Edits to a nanobody against an Ogr/Delta-type zinc finger protein

The site examined here is chemically mixed. Nonpolar helical side chains lie near lysines, an aspartate and the polar residues of neighbouring strands, so a binder has to cover greasy surface without burying charges unpartnered. The target is a zinc finger Ogr/Delta-type domain-containing protein from Halodesulfovibrio, possibly a single domain of it, and the binder is a nanobody of 115 residues. Structures and binding outcomes alike are computed, not measured.

Target sequence: MNKKAIVTIIAQAKSGVDYGTHGAICPCCGKRARVHTTKKSEGGIRIRYHKCKNPDCLLQQIGVDIKSVQCDEAA

Starting nanobody: QVQLQESGGGLVQAGGSLRLSCAVSGIDFDNAFFYWYRQAPGKQRELVAIIIHDDFTFYADSAKGRFTISRDNTKNTVYLQMDNLKPEDTAVYYCNAEYDYDDYWGQGTQVTVSS

A model of the two together, with the target as the first chain:
């Protein structure tokens, strides 16, 4: 994997992944990323920040957080 | 309270160089992560360069070997040195800081590279 792939993965982590039934999936390694911080809900959007717990994952090794977005409170 | 101010953009001929600056206030500069993005008209914003902890920098392939991100903790300023500029580097360049689980953006600075 080259540095282009890493920059793309970091960009995905920053823009946000969906928060689903199993939480957020790390865009680098595909494993579940542990919730570290949950932001206050606004406008039906809940934002959380996660840390990947896979010691073999580059995002874990360099300490980059993963943002997740949950759009679920409209009804 | 948090402010990011970009400067150093302008018009330059292909092959030339520019250094962008991003002056940062209102956050713990030493512990923040910094990013340079760019956006050309009609295109999606793209991440170009990243500086996180002291030594870790990453670059998009389009920038590798030509761009250098750095930081000066005494001036609370992040830099993007851009060398061997090409017309395809023409874009608005944005400084972005990540601190305490929030993102902060500057207003952007225009870089135009003529052929």
């Amino acid at each position: 994997m080259n540095k282009k792939a890493i920059v793309t993965i970091i960009a995905q982590a920053k823009s946000g992944v969906d928060y689903g039934t199993h939480g957020a999936i790390c865009p680098c390694c595909g494993k579940r990323a542990r919730v570290h911080t949950t932001k206050k809900s606004e406008g039906g959007i809940r934002i959380r920040y996660h840390k990947c717990k896979n010691p073999d994952c580059l995002l874990q090794q360099i300490g980059v957080d993963i943002k997740s977005v949950q759009c679920d409170e409209a009804a | 309270q948090v402010q990011l101010q970009e400067s150093g953009g302008g018009l330059v001929q292909a092959g030339g160089s520019l250094r962008l600056s991003c002056a940062v206030s209102g956050i713990d500069f030493d512990n923040a992560f910094f990013y340079w993005y760019r956006q050309a008209p009609g295109k999606q914003r793209e991440l170009v360069a990243i500086i996180i902890h002291d030594d870790f920098t990453f670059y998009a392939d389009s920038a590798k070997g030509r761009f250098t991100i750095s930081r000066d903790n005494t001036k609370n300023t992040v830099y993007l040195q851009m060398d061997n500029l090409k017309p395809e580097d023409t874009a608005v360049y944005y400084c972005n800081a990540e601190y305490d689980y929030d993102d902060y953006w500057g207003q952007g600075t225009q870089v135009t590279v003529s052929s």

Numbering is sequential along each chain and follows no antibody scheme. Every edit is to the binder, and each mutant is built from and compared with the running best. The starting design has no reliably predicted placement on the target.

Put simply, D55S is predicted to make the binder stick more tightly, and it is carried forward. The complex now settles into a defined pose, yet Ser55, in CDR2, has no lasting contact with the target. Removing a negative charge may help indirectly, but the contacts do not explain the gain.

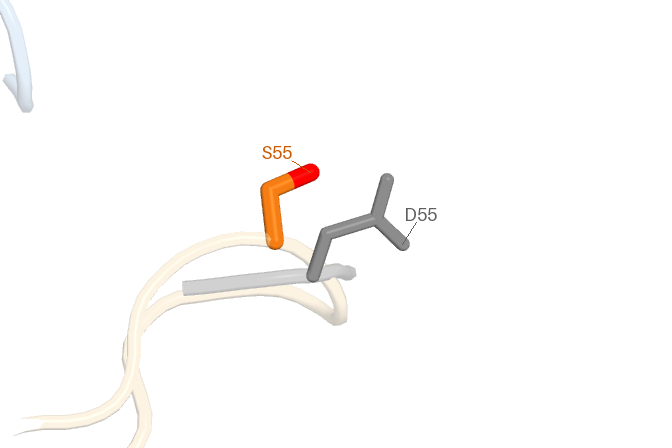
D55S, with no target residue close enough to draw; close-ups show old side chains in gray, new ones in orange and target residues in blue. Only one of the repeated predictions is pictured each time, with dashes for its possible hydrogen bonds; the description keeps to bonds found in a majority of the models.

E98Y is expected to weaken the complex greatly and is dropped. Glu98, in CDR3, only grazes target Lys14, and with tyrosine there the model finds no dependable pose. Lost charge or added bulk could matter in this background, though so faint a contact explains little.

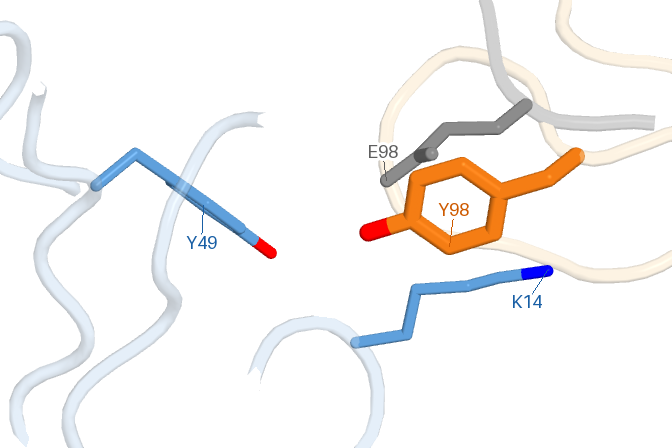
E98Y with target Lys14 and Tyr49.

Consider Y101R, which tends to leave predicted binding alone and is not kept. In CDR3, Tyr101 hydrogen-bonds to target His36 and packs against His36, Thr37 and Tyr49. Arginine keeps the His36 bond and the Tyr49 packing, adding a backbone hydrogen bond to Tyr49 and a salt bridge to target Asp65. These gains are plausibly offset by the like charge of nearby target Lys51 and by lost packing, including that of binder Phe33 on target Gly63 and binder Ile52 on target Ile62.

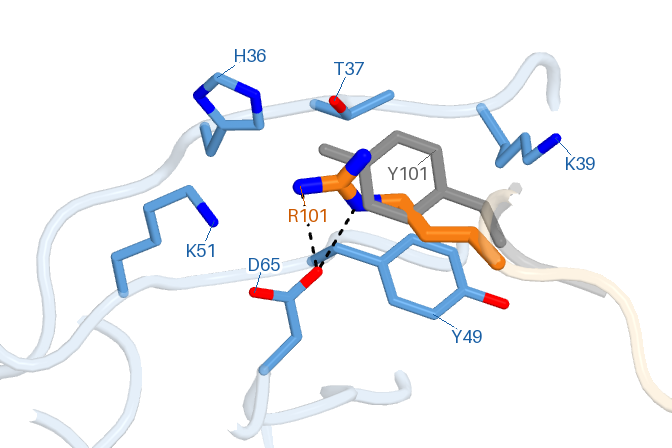
Y101R with target His36, Thr37, Tyr49, Lys51 and Asp65.

Once F56L/N96W is introduced, the modelled interaction weakens, and the pair is discarded. Phe56 in CDR2 rests on target Ile62, and Asn96 in CDR3 hydrogen-bonds to target Lys14. The mutant has no reliable pose. Tryptophan cannot mimic the small amide's hydrogen bond, but the loss of the ring at position 56 could also contribute.

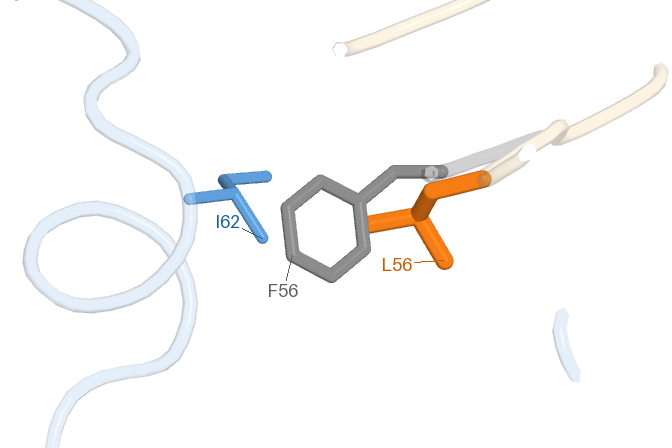
F56L with target Ile62.

The H53N/D102T mutant is computed to be neither a stronger nor a weaker binder, so the running best stands. His53 in CDR2 brushes target Ile62 and Asp102 in CDR3 brushes target Lys39, while neither replacement holds a contact. Binder Glu98 gains a salt bridge to target Lys14. Both edited positions appear peripheral.

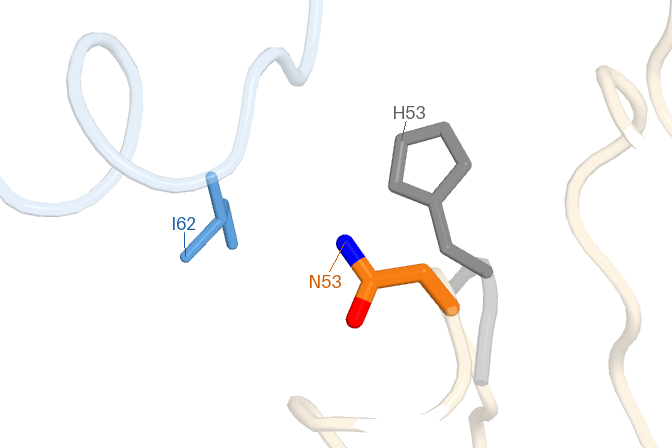
H53N with target Ile62.

Y35D/I50L is predicted to make the binder stick far less tightly and is set aside. Tyr35 in CDR1 packs against target Lys14, and Ile50 in CDR2 against target Val7 and Ile10. After the edits, no convincing pose remains. Aspartate offers lysine a complementary charge but no broad face, and leucine branches differently from isoleucine, so either could spoil the fit.

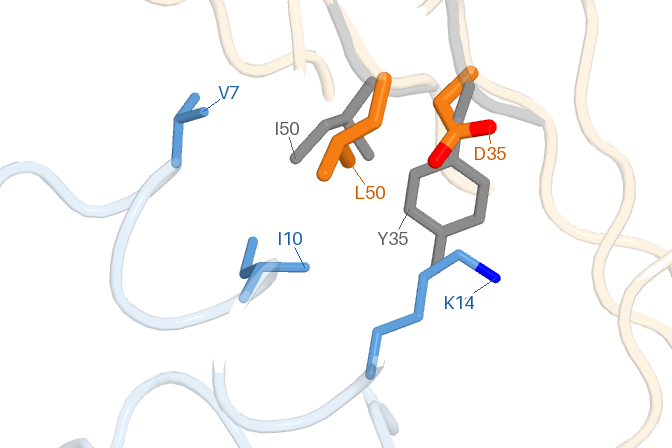
Y35D/I50L laid onto the earlier design's pose, with target Val7, Ile10 and Lys14.

E98D is expected to leave the complex about as stable and is not retained. The shorter acid turns a glancing contact with target Lys14 into a salt bridge. Binder Tyr101 also gains a backbone hydrogen bond to target Lys39, while binder Ile52 loses its packing on target Ile62. An added ion pair need not bring a net gain.

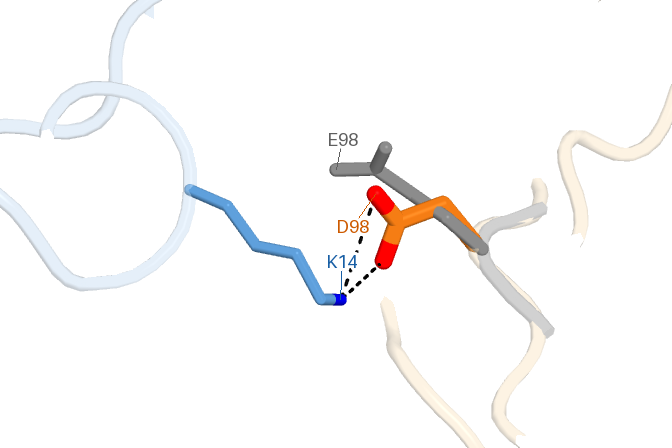
E98D with target Lys14.

Consider Y35E/D103Y, which tends to worsen predicted binding sharply and is dropped. It removes both the ring of Tyr35 from target Lys14 and the salt bridge that Asp103, in CDR3, makes to the same lysine. The pose becomes uncertain, suggesting that a new acid at position 35 cannot replace this arrangement.

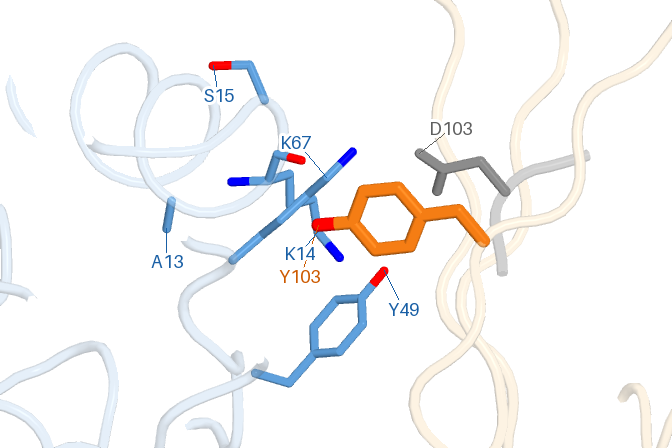
D103Y with target Ala13, Lys14, Ser15, Tyr49 and Lys67.

Once Y35L is introduced, the modelled interaction weakens greatly, and the edit is rejected. The ring's packing on target Lys14 gives way to no dependable pose. This single edit isolates position 35 and suggests that a nonpolar side chain alone is not enough there.

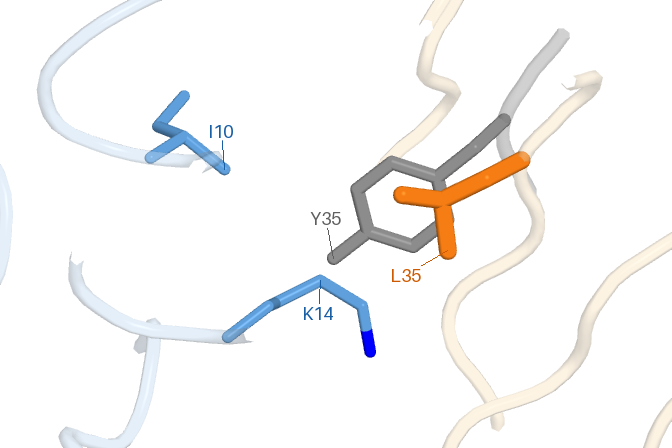
Y35L with target Ile10 and Lys14.

The F33K/Y101V mutant is the stronger predicted binder and becomes the running best. In CDR1, Phe33 packs on target Gly63 and Val64. Lysine keeps the Val64 contact and hydrogen-bonds to the Gly63 backbone, which a phenyl ring cannot do. Val101 gives up target His36 but still packs on Thr37 and Tyr49, adding packing and a backbone hydrogen bond to target Lys39. Binder Glu98 also forms a salt bridge with target Lys14. Neither edit can be credited alone.

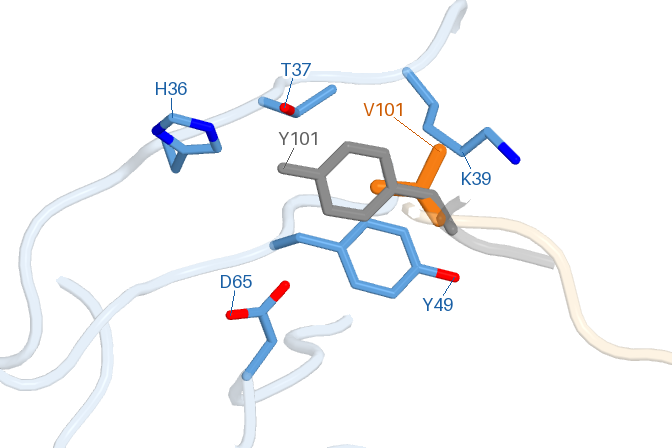
Y101V with target His36, Thr37, Lys39, Tyr49 and Asp65.

Put simply, K33L/F58Y is predicted to loosen binding severely, and it is not kept. No reliable pose survives. Leucine cannot supply the hydrogen bond from Lys33 to target Gly63. Phe58, in CDR2, lies against target Ile6, Ile10 and Ile62, a greasy cluster that may accommodate a hydroxyl poorly. Either change could be responsible.

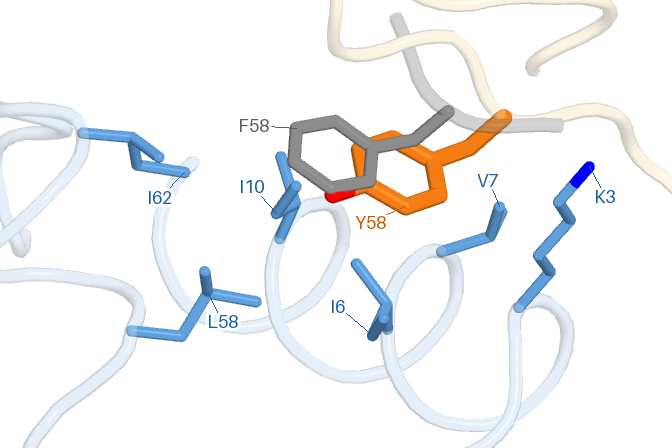
F58Y with target Ile6, Val7, Ile10 and Ile62.

K33H/F56I is expected to weaken the complex and is discarded. His33 loses the hydrogen bond to target Gly63 and only skims target Ile62, Gly63 and Val64. Ile56 likewise skims Ile62, where phenylalanine packs against it. Both replacements seem to lack the reach of the side chains they displace.

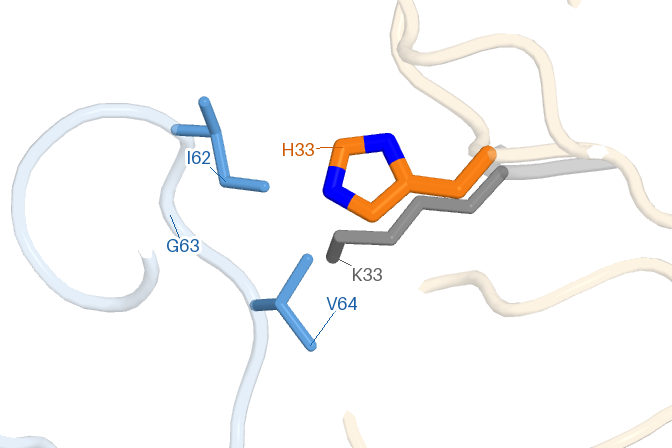
K33H with target Ile62, Gly63 and Val64.

Consider I52Y, which tends to worsen predicted binding greatly and is dropped. Ile52, in CDR2, packs on target Ile62, whereas the mutant cannot be placed with confidence. The larger, more polar ring probably crowds this nonpolar contact.

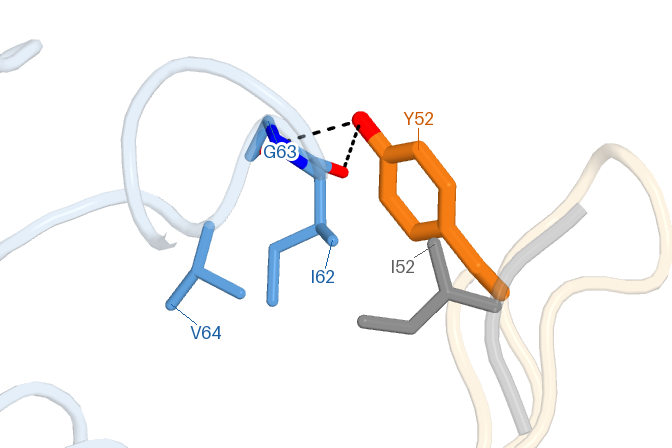
I52Y with target Ile62, Gly63 and Val64.

Once F56Y/E98Y is introduced, the modelled interaction strengthens, and both edits are carried forward. Tyr56 packs on target Ile62 as phenylalanine does. Tyr98 trades the salt bridge with target Lys14 for packing on target Tyr49 and Asp65 and a hydrogen bond to Asp65. Binder Leu47 gains packing on target Ile10, while binder Tyr37 loses its packing on Lys14. E98Y alone fares very badly in the earlier background, so its effect depends on context. Perhaps the smaller Val101 now leaves room beside target Tyr49, although positions 33 and 56 also differ.

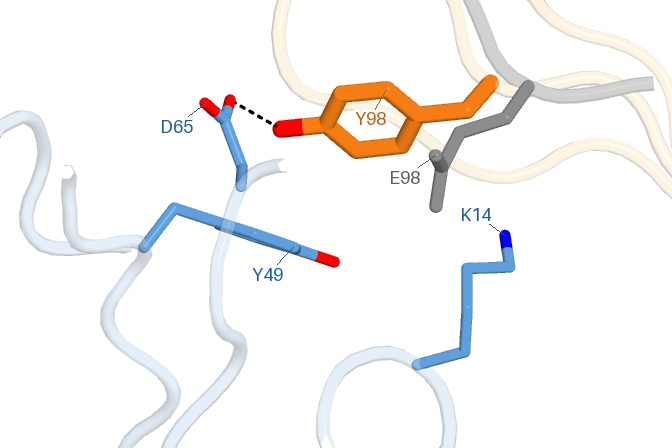
E98Y with target Lys14, Tyr49 and Asp65.

The T57I/Y59F mutant is computed to be the stronger binder and takes over as the running best. Position 57 has no steady target contact before or after, and position 59 only grazes target Val7 in both forms. These CDR2 edits remove hydroxyls on either side of binder Phe58, but the contacts do not account for the improvement.

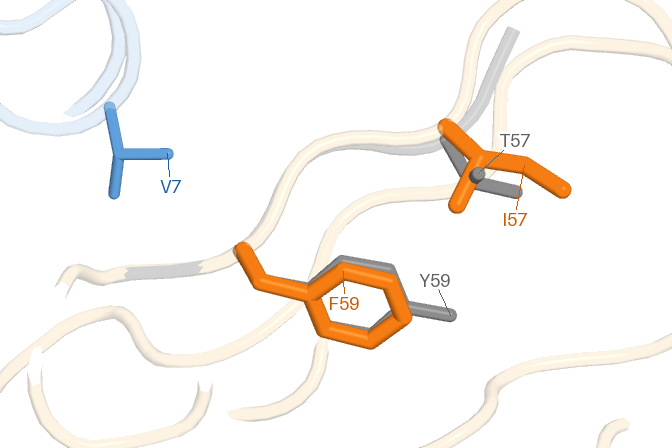
T57I/Y59F with target Val7.

Put simply, D54E/Y56F is predicted to make the binder stick much as before, and it is not adopted. Neither acid at CDR2 position 54 engages the target steadily, and either ring at position 56 packs on target Ile62.

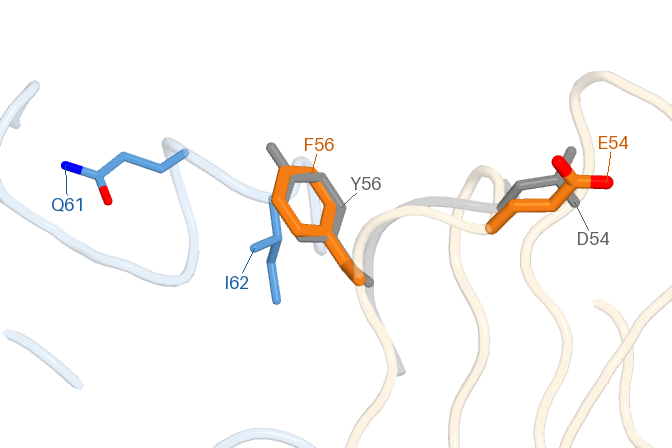
D54E/Y56F with target Gln61 and Ile62.

Y35F/Y56F is expected to weaken the complex greatly and is rejected. Each edit removes only a hydroxyl, from the rings lying on target Lys14 and Ile62 respectively, yet the pose is no longer dependable. Since the preceding mutant tolerates Phe56, suspicion falls on position 35.

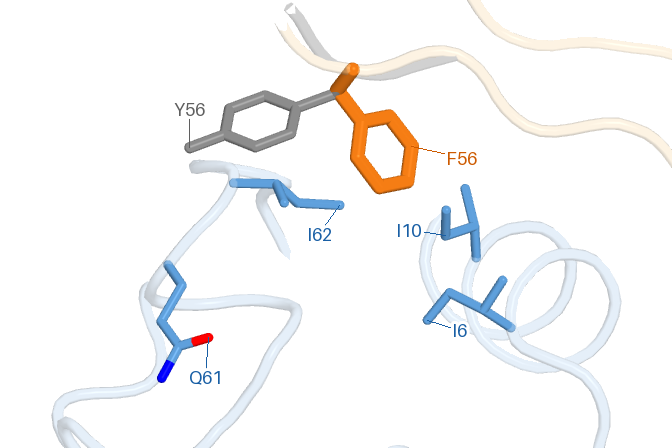
Y56F in the double mutant laid onto the earlier design's pose, with target Ile6, Ile10, Gln61 and Ile62.

Consider Y56F alone, which tends to leave predicted binding unchanged and is not kept. Packing on target Ile62 persists. This points to Y35F as the cause of the preceding loss, although Tyr35 shows no hydrogen bond to the target that would explain the need for its hydroxyl. It also suggests that E98Y supplies the gain in F56Y/E98Y.

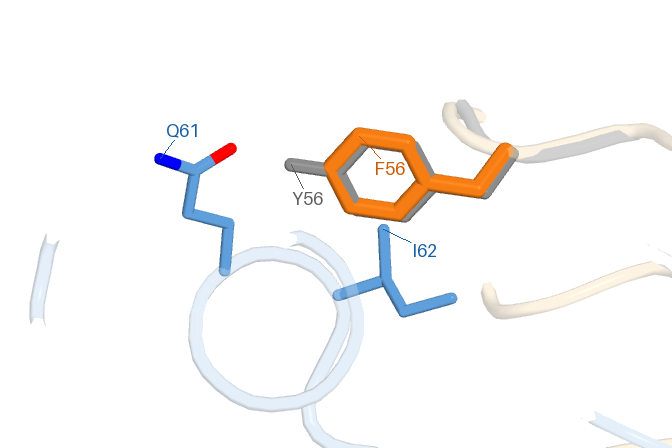
Y56F with target Gln61 and Ile62.

Once D102T is introduced, the modelled interaction persists essentially unaltered, and the running best stays. Asp102 by now forms a salt bridge with target Lys39, which threonine merely brushes. That ion pair appears to contribute little, perhaps because water competes for both charges.

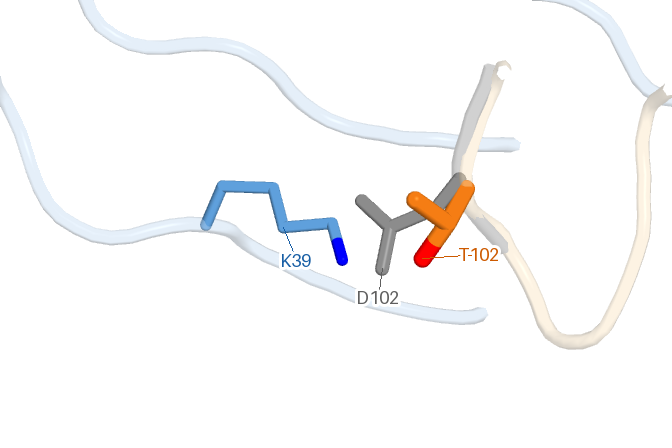
D102T with target Lys39.

The overall best design carries F33K/D55S/F56Y/T57I/Y59F/E98Y/Y101V. It has a confidently modelled interface and is predicted to bind far better than the start.

Final nanobody: QVQLQESGGGLVQAGGSLRLSCAVSGIDFDNAKFYWYRQAPGKQRELVAIIIHDSYIFFADSAKGRFTISRDNTKNTVYLQMDNLKPEDTAVYYCNAYYDVDDYWGQGTQVTVSS

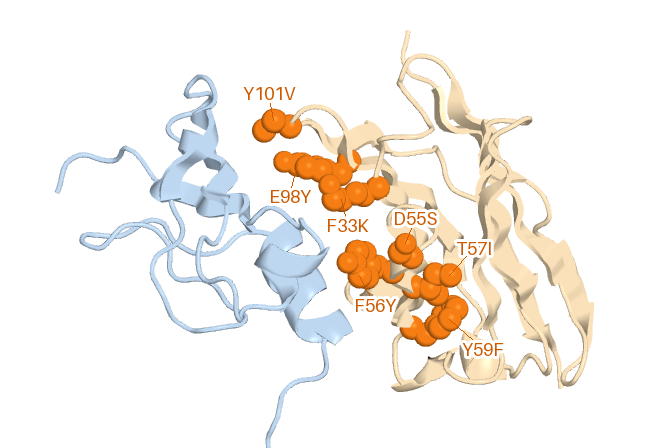
The whole final complex, with the target pale blue, the binder pale orange and side chains that differ from the start as orange spheres.

The predictions favor a binder that covers target Ile6, Val7, Ile10, Ala11 and Ile62 with nonpolar side chains: framework Leu47, Ile50, Ile52, Phe58 and either aromatic ring tested at position 56. They favor surrounding target Lys14 with binder Tyr35 for packing, Asn96 for a hydrogen bond and Asp103 for a salt bridge. A long hydrogen-bond donor at binder position 33 suits the backbone of target Gly63. In CDR3, compact Val101 meets target Thr37, Lys39 and Tyr49, and in this background Tyr98 suits target Tyr49 and Asp65.

The clearest changes to avoid are replacing binder Tyr35, even with phenylalanine, and putting tyrosine at position 52. Edits at 50, 58, 96 and 103, leucine or histidine at 33, and aliphatic residues at 56 are disfavored only in pairs, so their individual costs remain uncertain. Ser55 and the Ile57/Phe59 pair are favored for reasons the contacts do not reveal, while the salt bridges tested from positions 98, 101 and 102 bring no evident gain in predicted binding.